# A nanobody against an Apple domain-containing protein

We begin with a 114-residue nanobody, modelled against an Apple domain-containing protein from unclassified Leptolyngbyaceae.

Target: MAILSFSLLATANPSFVIEFRTDRAGMDYNRFTVNSMEECLNACQRDSQCQAFTYVSPGYQPPDLNNQSPICWLKDGVPSAARRTGMISGVRQ

Starting nanobody: QVQLQESGGGLVQAGGSLRLSCAASGSISSFDGMGWYRQAPGKQREFVAISFEDLKFYAGSVKGRFTISRDNAKNTVYLQMNSLEPEDTAVYYCNVQKGLKNYWGQGTQVTVSA

Predicted starting complex, target first:
Amino acid sequence: MAILSFSLLATANPSFVIEFRTDRAGMDYNRFTVNSMEECLNACQRDSQCQAFTYVSPGYQPPDLNNQSPICWLKDGVPSAARRTGMISGVRQ
Amino acid sequence: QVQLQESGGGLVQAGGSLRLSCAASGSISSFDGMGWYRQAPGKQREFVAISFEDLKFYAGSVKGRFTISRDNAKNTVYLQMNSLEPEDTAVYYCNVQKGLKNYWGQGTQVTVSA
């Protein structure tokens, strides 16, 4: 009885706020290449440890600015925001 | 300072279509991003569709059915919603990012009946 009720409450379906031209450097626990920002968001959403992510477009990963594929950085906290071309961050609400 | 006003919500049968509009104060070409989020009763607000320059991003559950677009001359962003399902029932919120700040509309109700 209660199990289905708890599952259907869906309060565990967290929302992310997406931040364009924004880096949130630090607190990284994982990095990997992705094909889209949505893949980065989904990876963060599936991992309860993940509190924020930063998606780095091809050519924008410091210091080399040379990544041919987008990179997803998963974070176990919420670093300070900074304006940064080529980056999209998301913060779990 | 940005003010947002949504319109176009309503009641529609499953399989139907609606077009949401969000009129923004100021030029939408000066925004870092514009988009739509939604919140169903008892759920957290979720990402639906967002636009940044010529790039568009969609939640998996709406990809192929929803289309975000904009009209810079009218300072308006749109969400075309096709093949609507009861699970799309929610309050839809317009969102704009300018700099490091986010602005939200008051929301428009979309109700999809079986």

Numbering runs sequentially along each chain, without an antibody scheme. Every structure and binding change here was computed, and none was checked by measurement.

The nanobody lay along the target's strand from Ser15 to Phe20, hydrogen-bonding to it through framework Tyr37 and Arg45 and CDR3 Gln97. In CDR2, Ile50 and Phe52 covered target Phe20, while Phe57 reached helical target Met37 and Glu38. Binder Asp32 and Glu53 formed salt bridges with target Arg21, and binder Leu100 rested against the target loop around Arg83.

## N102L

Asn102, in CDR3, only grazed target Val17 and Ile18. Relative to the starting design, N102L was predicted to favor complex formation strongly, and this variant became the working design. Leucine's contact was just as light, so the contacts don't explain the gain, though a nonpolar side chain may suit those greasy neighbors.

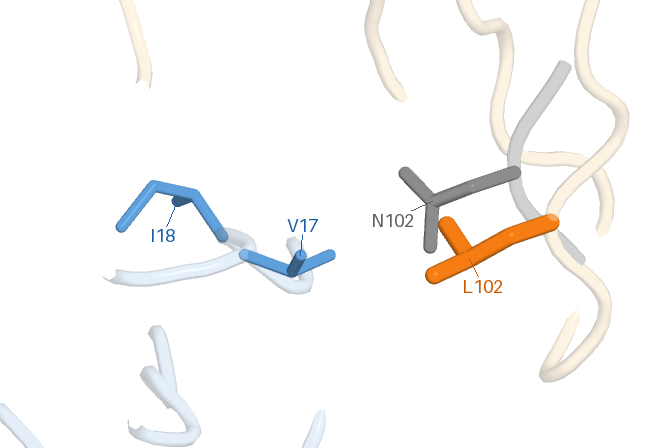
N102L beside target Val17 and Ile18, with the old side chain gray, the new one orange and target residues blue. Here and below, any dashes link polar atoms that lie close in one sampled model; a bond that most other predictions lack is treated as absent in the text.

## D32S

Asp32, in CDR1, formed salt bridges with target Arg21 and Arg83. The predicted binding verdict on D32S: worsened. Serine kept only a hydrogen bond to Arg21, probably a poor exchange for a negative charge between arginines.

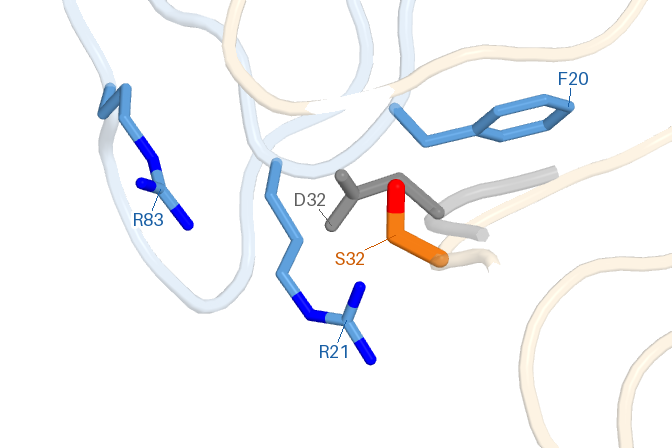
D32S with target Phe20, Arg21 and Arg83.

## G33P

Next door, Gly33 brushed target Phe20. Once G33P was made, the modelled interaction was about as strong as before, and we kept glycine. Proline nestled against Phe20 and binder Phe31 gained a backbone hydrogen bond to target Arg21, perhaps offsetting the loss of Asp32's salt bridges.

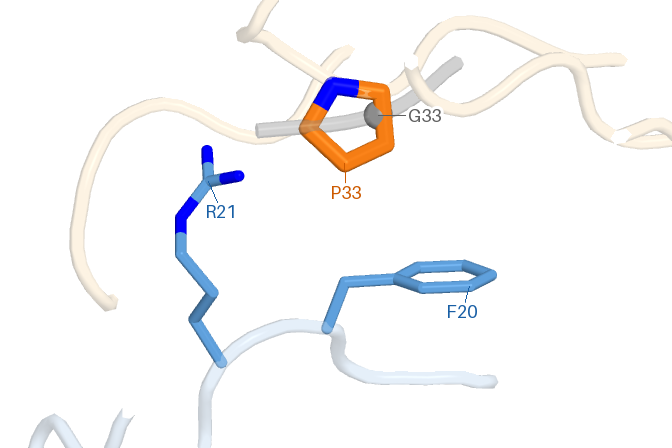
G33P with target Phe20 and Arg21.

## F31L + D32W + S51F + L100Y

Phe31 had no stable contact, Asp32 paired with the target arginines, CDR2 Ser51 skimmed target Phe20, and Leu100 lay against target Thr22, Ala81, Ala82 and Arg83. Against the working design, this set was predicted to disfavor complex formation heavily. No reliable pose emerged, so lost charge and added bulk were only suspects.

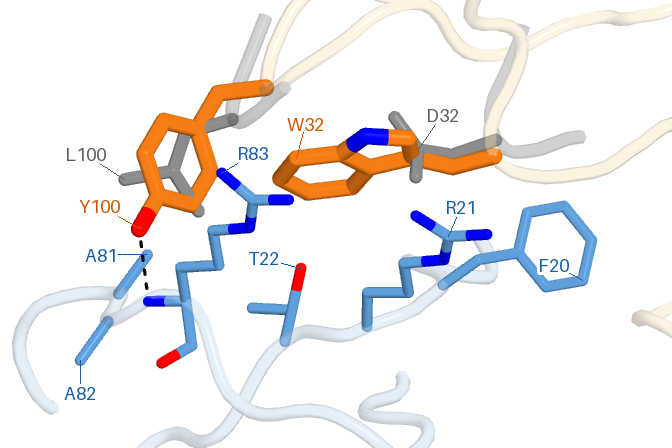
L100Y and D32W with target Phe20, Arg21, Thr22 and Ala81 to Arg83.

## Y58D

Tyr58, in CDR2, only just reached target Glu38. The computed verdict on Y58D: binding steady, so tyrosine stayed. Aspartate made no lasting contact, suggesting that this side chain contributed little.

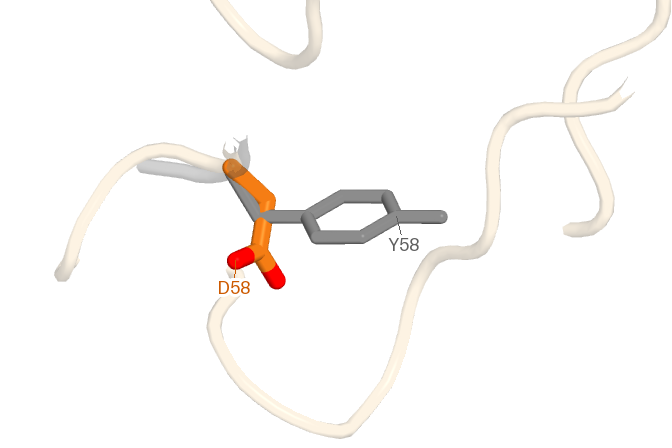
Y58D, with no target residue near enough to draw.

## D32L + E53M + F57S + G99R

Asp32 and Glu53 paired with target Arg21, Phe57 leaned on target Met37, Glu38 and Leu41, and CDR3 Gly99 grazed target Arg83. With these substitutions, the predicted interaction was severely undermined. The variant could not be placed confidently. Removing acids and adding arginine near target arginines was plausibly costly, as was losing the ring.

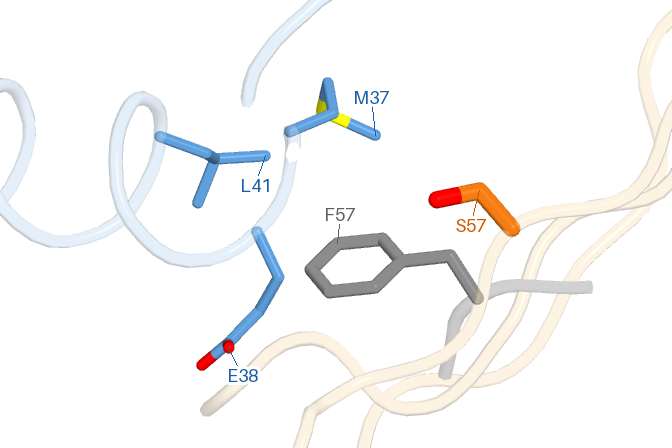
F57S with target Met37, Glu38 and Leu41.

## F31L + D32I + G33S + S51A

Here the substitutions fell on uninvolved Phe31, salt-bridging Asp32, and Gly33 and Ser51 at the edge of target Phe20. Complex formation was predicted to suffer greatly. Ser33 settled against Phe20, but Ile32 merely brushed it, and Leu31 and Ala51 held no contact. The missing salt bridges were a likely cause, though not an isolated one.

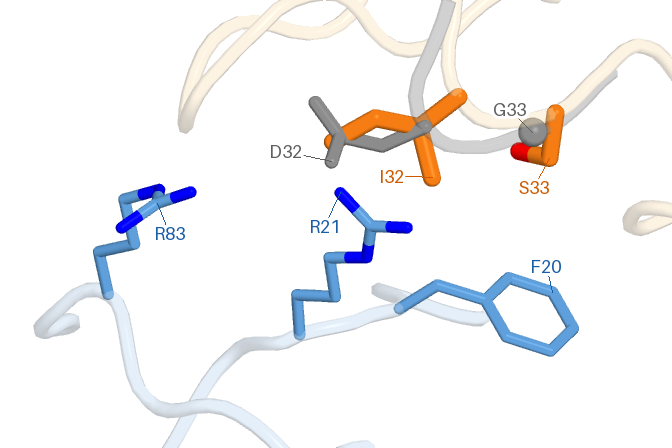
D32I and G33S with target Phe20, Arg21 and Arg83.

## G33R + A59S + G99Q + L100Y

Gly33, CDR2 Ala59 and Gly99 lightly touched target Phe20, Pro14 and Arg83, respectively, while Leu100 sat against the Arg83 loop. The predicted binding verdict: much worsened. With no trustworthy pose, we could only guess that larger side chains crowded the interface.

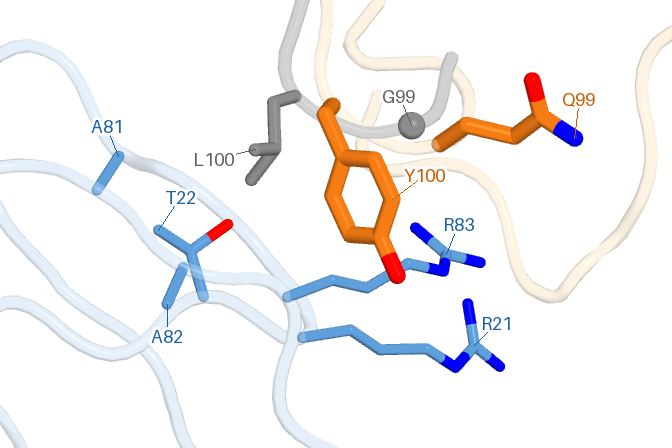
L100Y and G99Q, laid onto the earlier design's pose, with target Arg21, Thr22 and Ala81 to Arg83.

## S51K

Ser51 had only marginal contact with target Phe20. Once S51K was made, the modelled interaction was undermined, and serine stayed. Lysine's contact was equally marginal, leaving the loss unexplained. Serine may help shape CDR2.

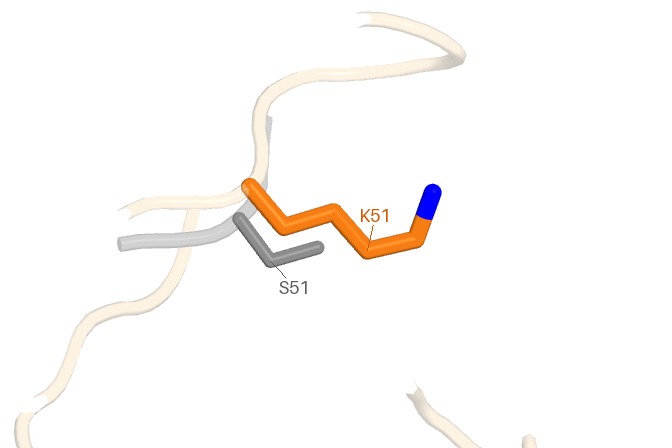
S51K, with no target residue near enough to draw.

## F57Y

Phe57 lay across target Met37, Glu38 and Leu41. Relative to the working design, F57Y seemed in the model to leave complex formation unaffected, and it was not adopted. Tyrosine retained only Met37, and binder Phe47 lost target Leu41. Keeping an aromatic ring was perhaps enough.

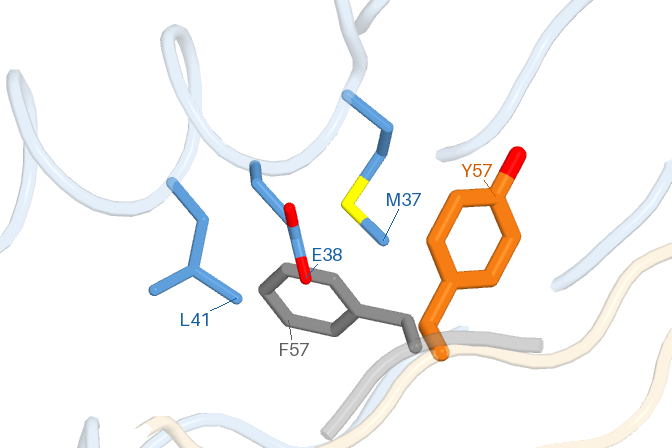
F57Y with target Met37, Glu38 and Leu41.

## F31L + D32E + I50V + F52N

Phe31 made no steady contact, and Asp32 bridged the target arginines. Ile50 touched target Ile18 and Phe20, and Phe52 touched target Phe20, Arg21 and Ile88. The computed verdict: binding improved, and this became the working design.

Glu32 kept both salt bridges and also lay against Arg21, as its longer chain might allow. Val50 kept its partners, Asn52 retained Phe20, and Leu31 stayed uninvolved. Binder Phe47 gained target Ile18 and binder Phe57 gained target Ile88, so smaller neighbors may have let these rings settle. No single substitution could be credited.

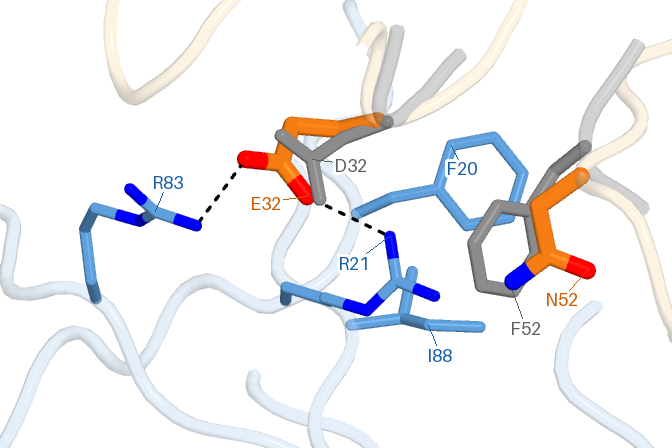
D32E and F52N with target Phe20, Arg21, Arg83 and Ile88.

## E32L + S51D + N52E + F57N

Glu32 held the target arginines, Ser51 and Asn52 bordered target Phe20, and Phe57 now spanned target Phe20, Met37, Glu38 and Ile88. Once these were replaced, the predicted interaction was sharply weakened. Leu32 touched Phe20 and Arg21 without salt bridges, Asp51 lost contact, Glu52 kept Phe20, and Asn57 kept only Met37. Losing charge pairing and aromatic coverage together probably hurt.

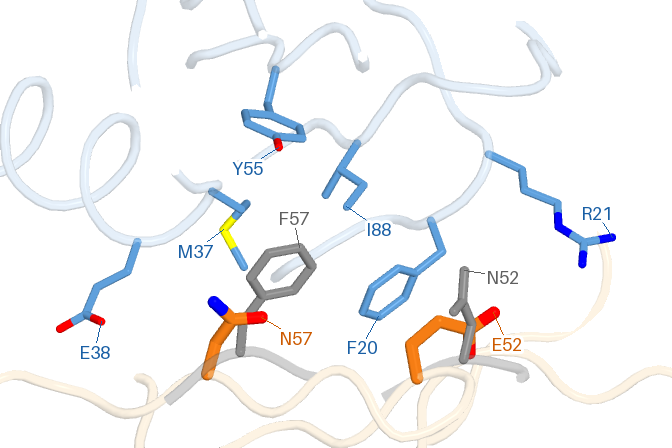
F57N and N52E with target Phe20, Arg21, Met37, Glu38, Tyr55 and Ile88.

## L100R

Leu100 fitted against target Thr22, Ala81, Ala82 and Arg83. Compared with the working design, L100R was predicted to disfavor complex formation. Arginine hydrogen-bonded to the Ala81 backbone and still touched Arg83, but binder Gln97 lost its bond to Thr22. A long cation probably suited this patch less than leucine did.

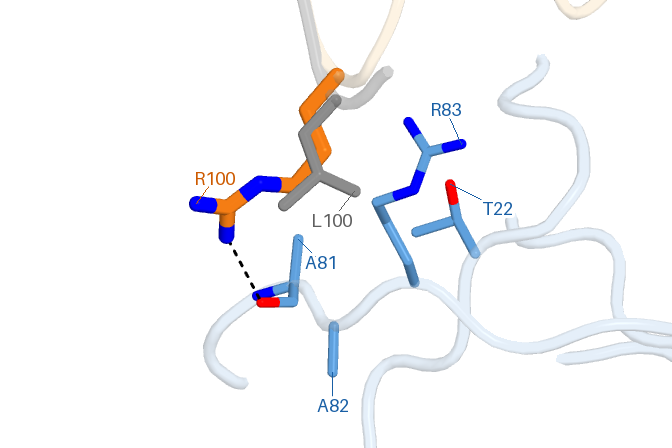
L100R with target Thr22 and Ala81 to Arg83.

## F57L + N95A + L100F + L102Y

Phe57 and Leu100 covered their usual patches, while CDR3 Asn95 and Leu102 skimmed the target strand near Val17. The predicted binding verdict: worsened. Tyr102 gained packing with target Val17 and Ile18 and a hydrogen bond to the Ile18 backbone. However, Leu57 lost target Glu38 and Ile88, Phe100 lost target Thr22 and Arg83, and Ala95 made no contact. Those losses may have outweighed the gain.

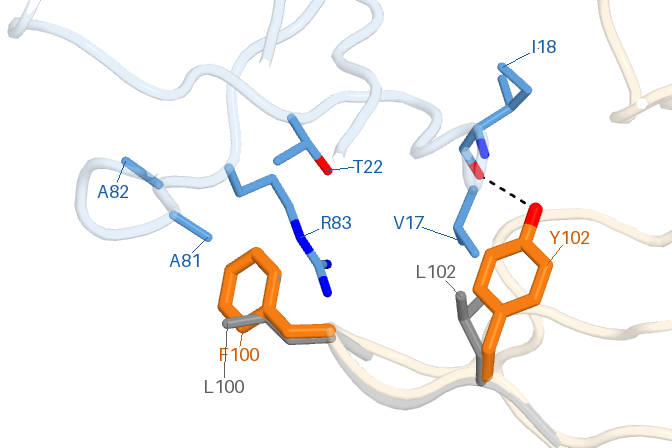
L100F and L102Y, with the old binder laid onto the new pose, beside target Val17, Ile18, Thr22 and Ala81 to Arg83.

## L55F + F57I + Y58P + Q97K

In CDR2, Leu55 grazed target Ile88, Phe57 spanned its patch, and Tyr58's backbone now bonded to target Glu38. Gln97 lay along target Glu19 and Phe20, hydrogen-bonding to the Phe20 backbone and Thr22. After these substitutions, the modelled interaction was undermined.

Phe55 reached Phe20 and Ile88, and Lys97 kept the hydrogen bonds, though not the Phe20 packing. Ile57 retained only Met37, Pro58 lost the backbone bond, and binder Glu32 lost its bridge to target Arg21. Any of these losses could have contributed.

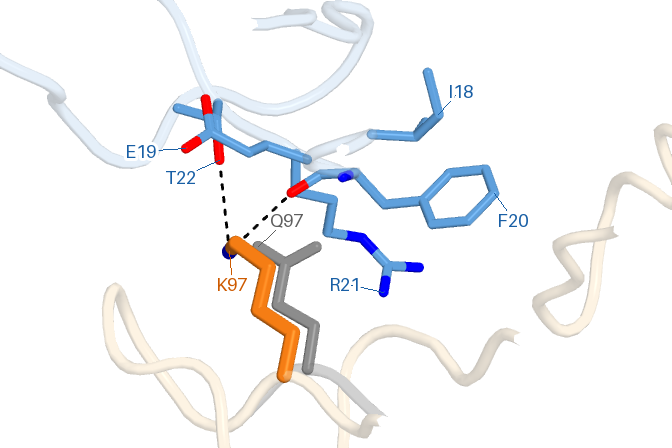
Q97K with the target stretch from Ile18 to Thr22.

## L100G

Leu100 covered target Thr22 and Ala81 to Arg83. Relative to the working design, L100G was predicted to disfavor complex formation. Glycine scarcely reached Arg83, suggesting that leucine's packing mattered.

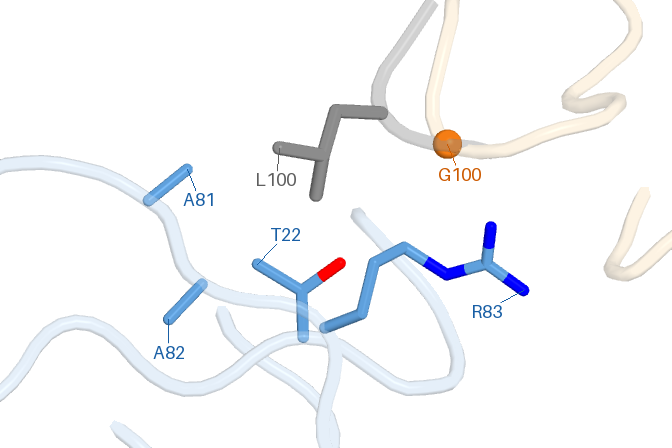
L100G with target Thr22 and Ala81 to Arg83.

## The resulting design and what the target wants

The best design carried F31L + D32E + I50V + F52N + N102L. It was predicted to bind far better than the start, with moderate confidence in the interface.

Final nanobody: QVQLQESGGGLVQAGGSLRLSCAASGSISSLEGMGWYRQAPGKQREFVAVSNEDLKFYAGSVKGRFTISRDNAKNTVYLQMNSLEPEDTAVYYCNVQKGLKLYWGQGTQVTVSA

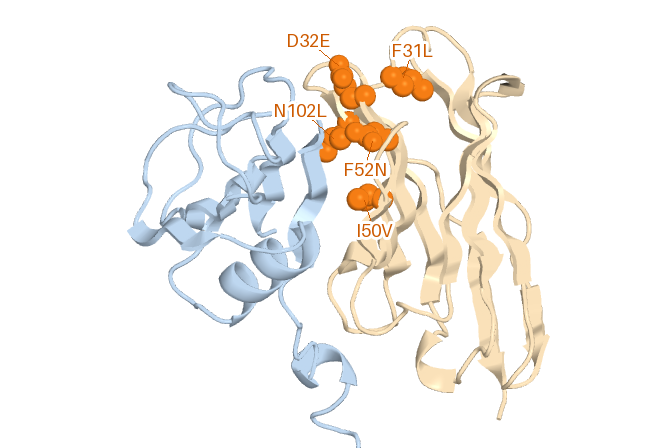
The whole final complex, target pale blue and binder pale orange, with side chains that differ from the start as orange spheres.

So what did the predictions favor? On the binder, they favored an acid at 32 facing target Arg21 and Arg83, an aromatic ring at 57 by target Met37, and leucine at 100 against the Arg83 loop. Leucine at 102 gave the only gain traceable to one substitution. Smaller residues at 50 and 52 suited target Phe20, at least as part of a set. Binder Tyr37, Arg45 and Gln97 bonded to the target strand in both the starting and final designs, although the first two were never varied.

The predictions argued against a neutral residue at 32, lysine at 51, and arginine or glycine at 100. Nonaromatic residues at 57, aromatic ones at 100 and other replacements at 51 also fared poorly, but only in combinations, so those warnings are less certain.